Biochemist: The target is an acylphosphatase from Eubacteriales. Its sequence: MPRYRMVVHGRVQGVGFRWTCLQNAKKNGLTGWVRNRADGAVELEAQGPDEAVAAFSAGIRRGNGYSFIDHIEMRSVAEKPSESAFHVLY

The starting design is a 69-residue minibinder: QSLLKKMKKLAKLMAKLASKPGGEYTEEEEKEYAQLMAEMMKLMREAKEQNGGNPDDVVIDFPMPPPNQ

Computed backbone of the complex, before any changes:
């Protein structure tokens, strides 16, 4: 399964965005994690088929009415085959 | 060379779609952006393979349109 590290820049902290990421990951069958960064961005790893990760990205772009994404930095990372869920990290 | 040119062309198309005036994407535009994103992700994995698996050399910035204001 492809796995990606994503750094989401924008108005993404303090607005329920990590919860939005969790819901979209569940909807698209992704495993991984999401957490706030000290610089105000949100970082995450998402594992699943490319089409599912792209659908996830579209879902978090639509957001929840409070969040706003400016851009997403993405890179490919090593898969974690034993991972079975998507978690919010604190 | 050819892979990097494909990625640059695709990044340009995605940036143009993300900068579209008038606010929110239609369903067709959202699907188009998602398809382009999936294609870029495939190219990104191919580039990492060619670069010996070095993750620090292939980072793609995906522009997203601002919410409708």
């Amino acid at each position: 399964m492809p796995r990606y590290r994503m750094v989401v820049h924008g108005r993404v902290q303090g607005v329920g965005f990590r919860w939005t990421c969790l819901q979209n990951a569940k909807k698209n069958g992704l495993t991984g994690w999401v957490r706030n960064r000290a610089d105000g961005a949100v970082e995450l790893e998402a594992q699943g088929p490319d089409e599912a990760v792209a659908a996830f990205s579209a879902g978090i772009r639509r957001g929840n009415g409070y969040s706003f994404i400016d851009h997403i930095e993405m890179r490919s990372v090593a898969e974690k085959p034993s991972e079975s869920a998507f978690h919010v990290l604190y | 060379q050819s892979l990097l040119k494909k990625m640059k062309k695709l990044a340009k198309l995605m940036a143009k779609l993300a900068s579209k005036p008038g606010g929110e994407y239609t369903e067709e535009e959202e699907k188009e952006y998602a398809q382009l994103m999936a294609e870029m992700m495939k190219l990104m994995r191919e580039a990492k393979e060619q670069n010996g698996g070095n993750p620090d050399d292939v980072v793609i910035d995906f522009p997203m349109p601002p919410p409708n204001q």

Where does it sit?

Structural biologist: Against a target helix and the neighbouring strands. Structures and outcomes alike are computed, so every change in binding is a prediction rather than a measurement. I'll mark the target's residues as such; the rest are the binder's.

Biochemist: Each trial mutates the incumbent, the best design so far. Should E30P/M44E be avoided?

Structural biologist: Yes, predicted binding drops, with no reliable placement. Glu30 forms salt bridges with target Arg61 and Arg62, and Met44 rests against target Met74 and Arg75. Proline removes that charge pairing and may disturb the binder's second helix, while glutamate probably replaces methionine's packing poorly.

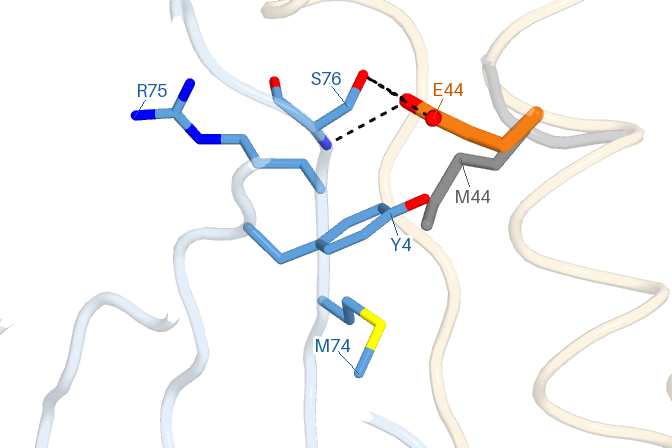
M44E near target Met74 and Arg75, with the old side chain gray, the new orange and target residues blue. Dashes in these pictures mark polar contacts in a single prediction; the description keeps to bonds found in a majority of the models.

Biochemist: Does D61N/P66Y bring stronger binding than the incumbent's?

Structural biologist: No, modelled binding roughly matches it. Asn61 keeps aspartate's contact with target His71. Tyr66 only grazes target Phe68 and Asp70, so proline's packing against that phenylalanine seems dispensable.

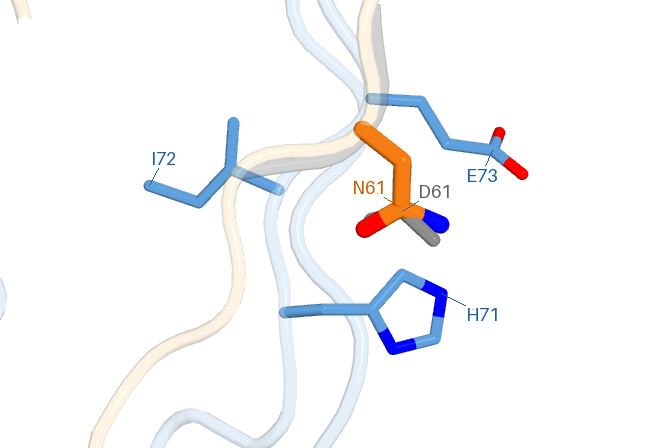
D61N beside target His71, Ile72 and Glu73.

Biochemist: Tell me what M41E/K48F does to affinity.

Structural biologist: It lowers predicted affinity sharply, leaving no dependable pose. Met41 nestles among target Tyr4, Asp50, Val53 and Met74, where glutamate would probably bury a charge beside another acid. Phenylalanine also cannot make Lys48's hydrogen bond to the target's Ser76 backbone.

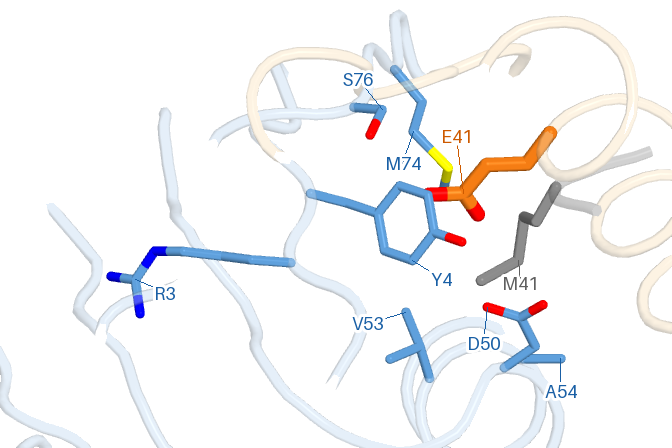
M41E overlaid on the earlier pose, near target Tyr4, Asp50 and Val53.

Biochemist: Would E30K/K42I/P55M/P66M be preferred over the incumbent?

Structural biologist: No, the incumbent is expected to bind better. Target Arg61 and Arg62 may repel Lys30, but the variant's placement is uncertain and the other mutations could contribute.

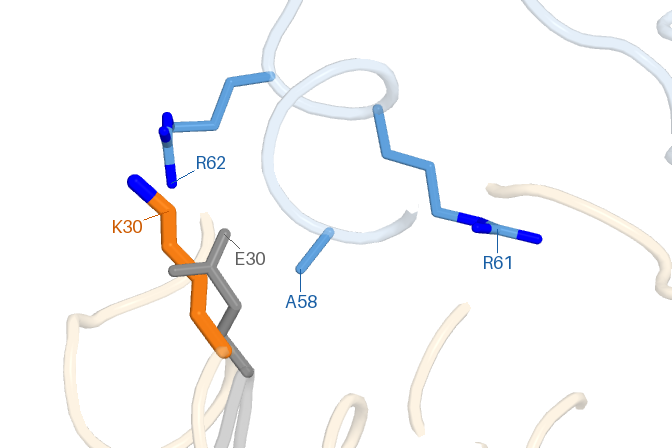
E30K near target Arg61 and Arg62.

Biochemist: True or false: Y25F/P55D changes binding very little.

Structural biologist: True, as modelled, so the starting design stays. Without the hydroxyl, Phe25 only brushes target Arg61, and Asp55 gives up an already marginal contact with target Ser76.

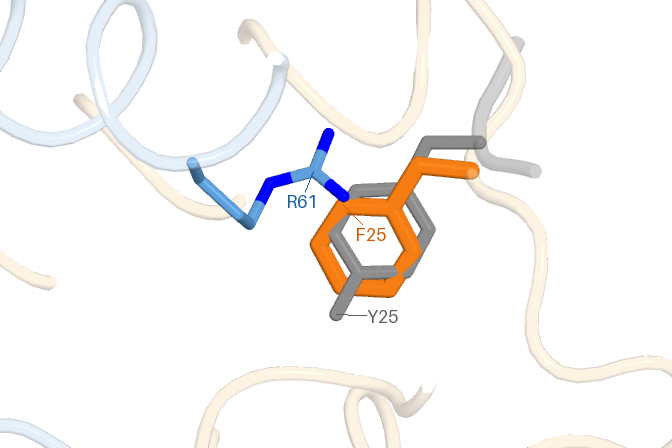
Y25F beside target Arg61.

Biochemist: Is binding enhanced by Y33F/M41L/F62V/P65A?

Structural biologist: Yes, in the prediction, making this the incumbent. Phe33 gains packing against target Ala58 and Arg61, and Leu41 trades target Met74 for Ala54. Val62 preserves the strand pairing. Ala65, which has the amide hydrogen proline lacks, bonds to the target's Asp70 backbone. No single mutation can be credited.

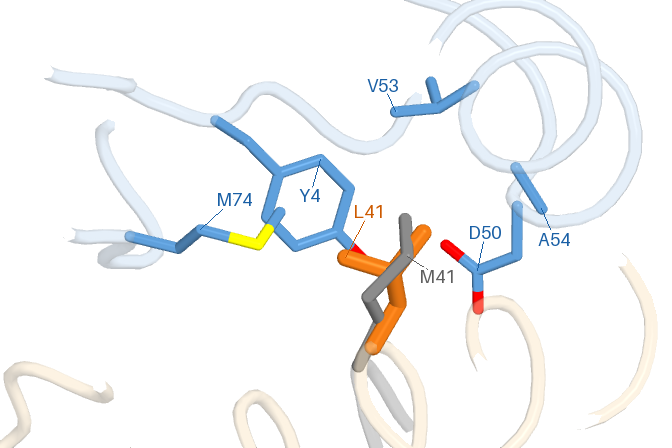
M41L among target Tyr4, Val53, Ala54 and Met74.

Biochemist: Should E30V/L41Y be avoided?

Structural biologist: Yes, computed binding falls steeply, and no convincing pose emerges. Valine cannot keep Glu30's salt bridge to target Arg62, and tyrosine may be too bulky for Leu41's pocket.

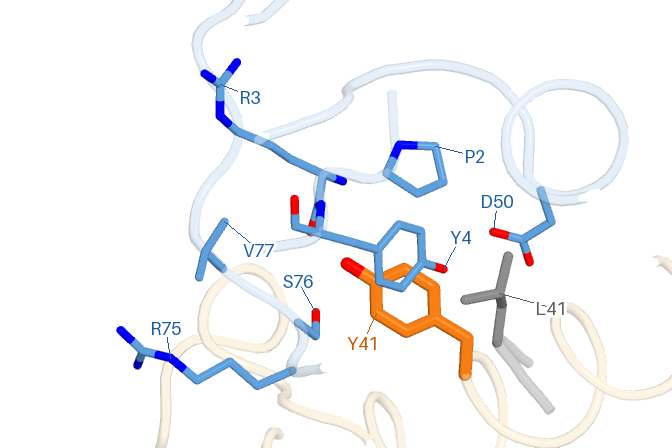
L41Y overlaid on the earlier pose, near target Tyr4 and Asp50.

Biochemist: Does A34N/L41I strengthen binding?

Structural biologist: No, predicted binding weakens. Polar Asn34 loosens alanine's contact with target Ala54. Ile41 keeps leucine's partners, but Arg45 loses its hold on target Tyr4, perhaps because isoleucine's branching alters the local fit.

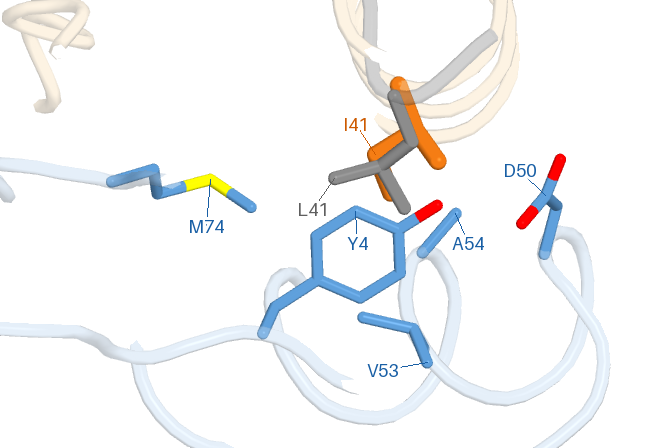
L41I among target Tyr4, Val53 and Met74.

Biochemist: What does A34I/P55D do to affinity?

Structural biologist: It raises modelled affinity, and both mutations carry forward. Ile34 reaches beyond target Ala54 to Ala55 and Ala58, small nonpolar residues that plausibly welcome a larger hydrophobic partner. Asp55 remains peripheral.

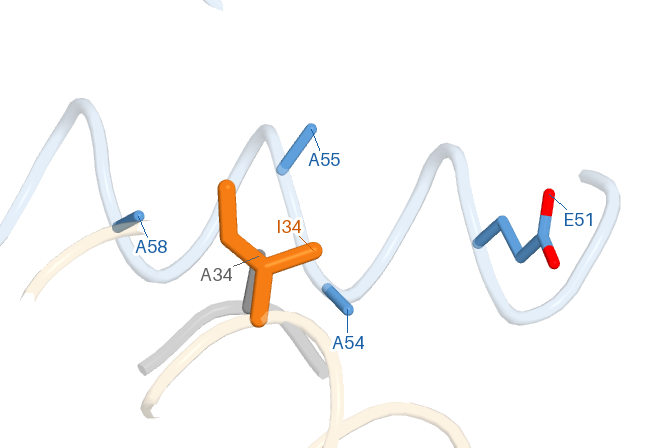
A34I against target Ala54, Ala55 and Ala58.

Biochemist: Would Y25A/I60K/V62T/M64E be preferred?

Structural biologist: No, predictions favor the incumbent. The pose shifts, and positions 60, 62 and 64 lose their backbone hydrogen bonds to target Met74, Ile72 and Asp70. Their nonpolar side chains probably help hold that pairing in place.

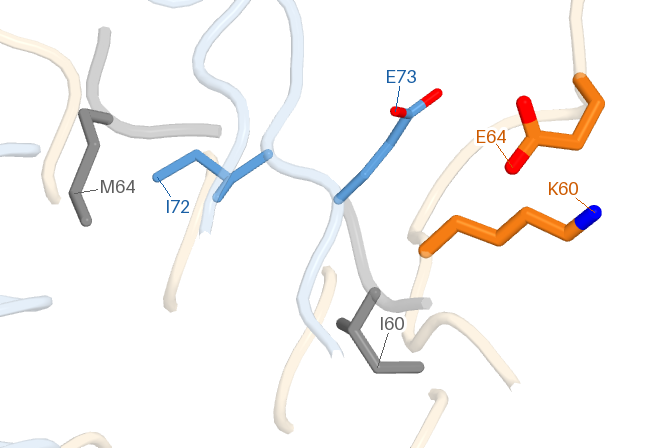
M64E and I60K near target Ile72 and Glu73, with the old binder overlaid on the new pose.

Biochemist: True or false: A11I/A38T/I60V changes binding very little.

Structural biologist: False; computed binding improves, giving a new incumbent. Thr38 touches target Asp50 as well as Glu51, and Val60 retains the backbone bond to target Met74. Ile11 makes no lasting target contact, so any contribution is presumably indirect.

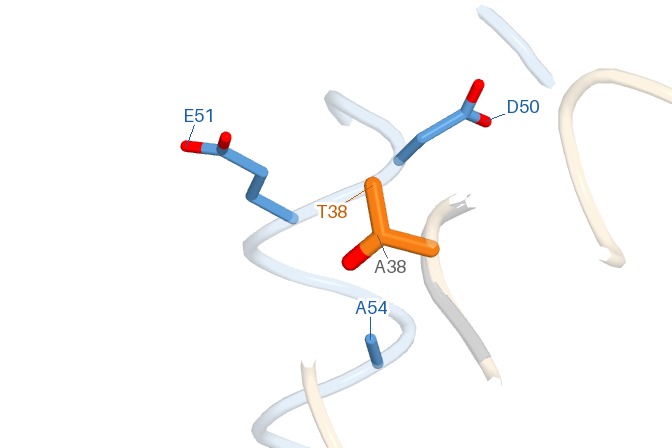
A38T beside target Asp50 and Glu51.

Biochemist: Is binding enhanced by A18L/Y25L?

Structural biologist: Yes, it is predicted to be, and both are kept. Leu18 reaches target Arg61, which alanine does not, while Leu25 keeps tyrosine's packing there without its hydrogen bond. The arginine's long aliphatic stem may suit nonpolar neighbours.

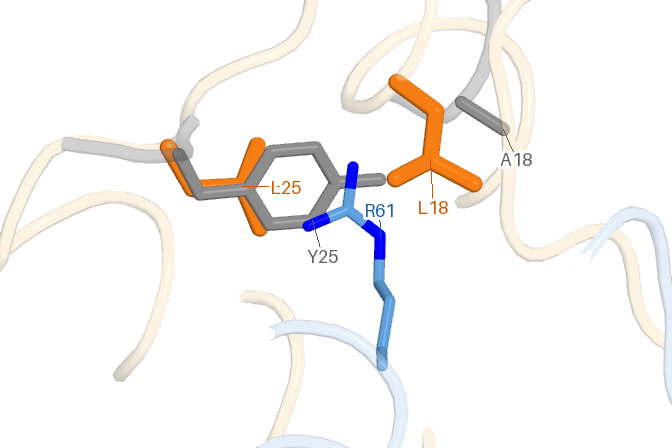
Y25L and A18L around target Arg61.

Biochemist: Should L18Y/M64V be avoided?

Structural biologist: Yes, expected binding drops. Tyr18 still meets target Arg61. However, Met64 lies against target Arg61, Ile69, His71 and Ile72, whereas Val64 merely skims target Ile69 and loses the backbone bonds. Valine may be too short.

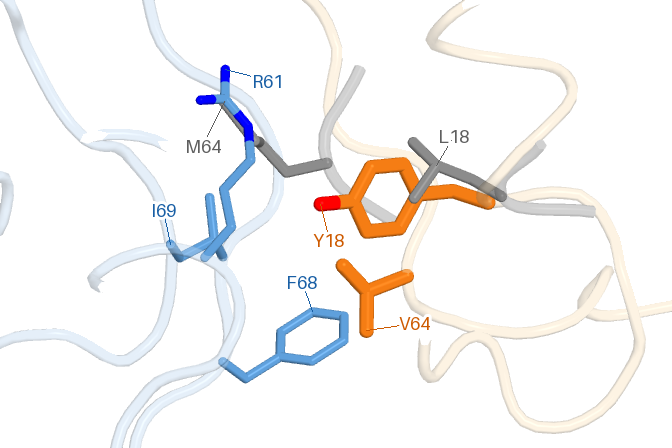
M64V and L18Y near target Arg61 and Ile69, with the old binder overlaid on the new pose.

Biochemist: Does L18P/A65K bring stronger binding?

Structural biologist: No, modelled binding is about level, so the incumbent stays. Lys65 adds a salt bridge to target Asp70, while Pro18 largely lets go of target Arg61. The effects may cancel, or both may be small.

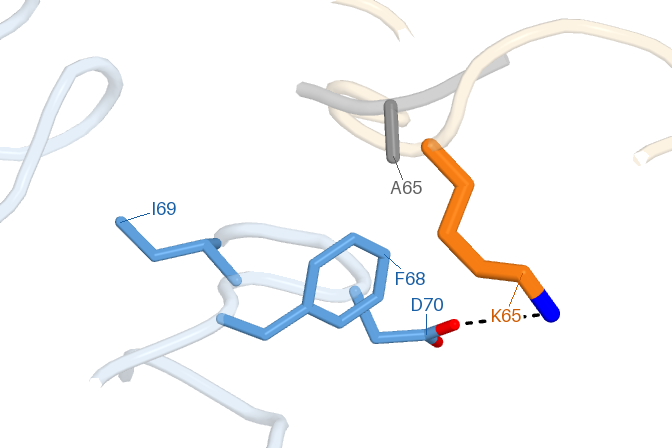
A65K beside target Phe68 and Asp70.

Biochemist: Tell me what F33L/I34L does to affinity.

Structural biologist: It lowers predicted affinity. Both positions lose target Ala58, and Leu33 scarcely reaches target Arg61. Shape appears to matter along this helix, since both replacements are still hydrophobic.

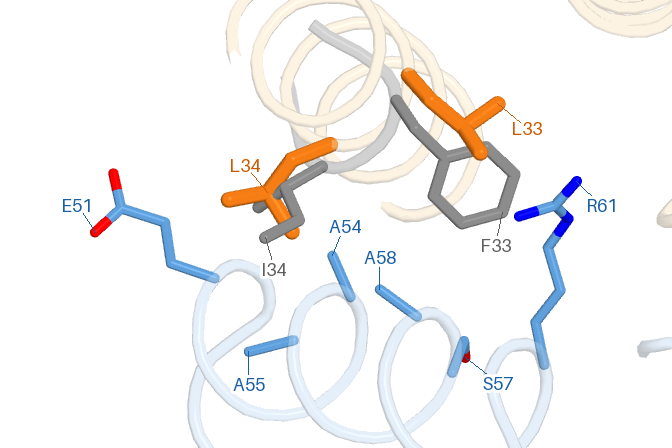
I34L and F33L near target Ala54, Ala58 and Arg61.

Biochemist: Would L25V/L41D be preferred?

Structural biologist: No, the incumbent is predicted to bind far better, and the variant cannot be reliably placed. Like the earlier glutamate, Asp41 would put an acid into a largely nonpolar pocket beside target Asp50. That seems the likelier cause, though Val25 may contribute.

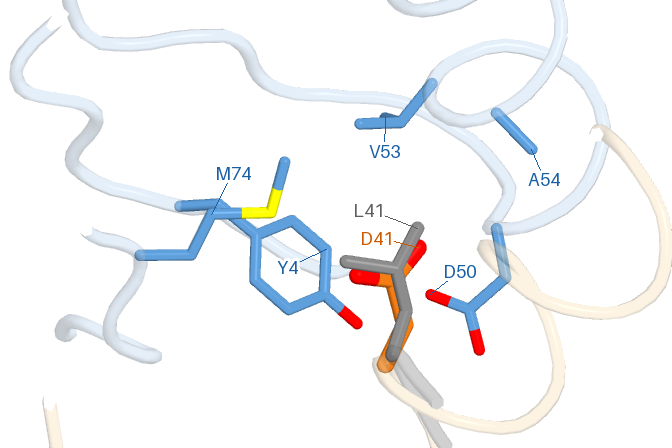
L41D overlaid on the earlier pose, near target Tyr4, Asp50 and Val53.

Biochemist: True or false: G23L/E32R/M40L changes binding very little.

Structural biologist: False; modelled binding improves, and all three are kept. Leu23 retains glycine's backbone bond to target Arg61 and, along with Gln69, gains contact with target Phe68. Covering that ring may outweigh Ala65's lost bond to target Asp70. Arg32 and Leu40 make no consistent target contact.

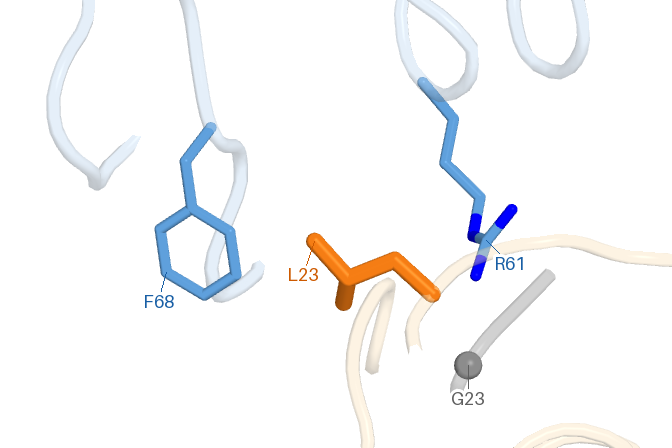
G23L beside target Arg61 and Phe68.

Biochemist: Which design is best overall?

Structural biologist: That last variant, predicted to bind far better than the start, with a confidently modelled interface: QSLLKKMKKLIKLMAKLLSKPGLELTEEEEKRFIQLMTELLKLMREAKEQNGGNDDDVVVDVPMAPPNQ

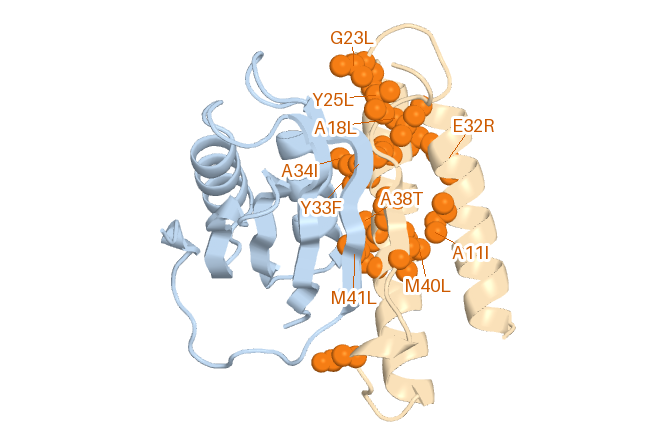
The final complex, with the target pale blue, the binder pale orange and side chains that differ from the start as orange spheres.

Biochemist: What does this target want from a binder?

Structural biologist: The predictions favor a largely hydrophobic helix face: Phe33, Ile34 and Met37 over the target's alanine-rich helix, and leucine or methionine at 41 beside target Tyr4 and Val53. Salt bridges flank it, from Glu30 to target Arg62 and from Arg45 to target Asp50.

They also favor nonpolar residues at 60 and 62, pairing through their backbones with the target's strand, followed by a long methionine at 64. Leucines at 18, 23 and 25 suit the region around target Arg61 and Phe68.

They disfavor acids or tyrosine at 41, replacing Glu30, shortening Met64, making the strand polar and putting leucines at both 33 and 34. Because every trial combines mutations, each single-position preference remains an inference.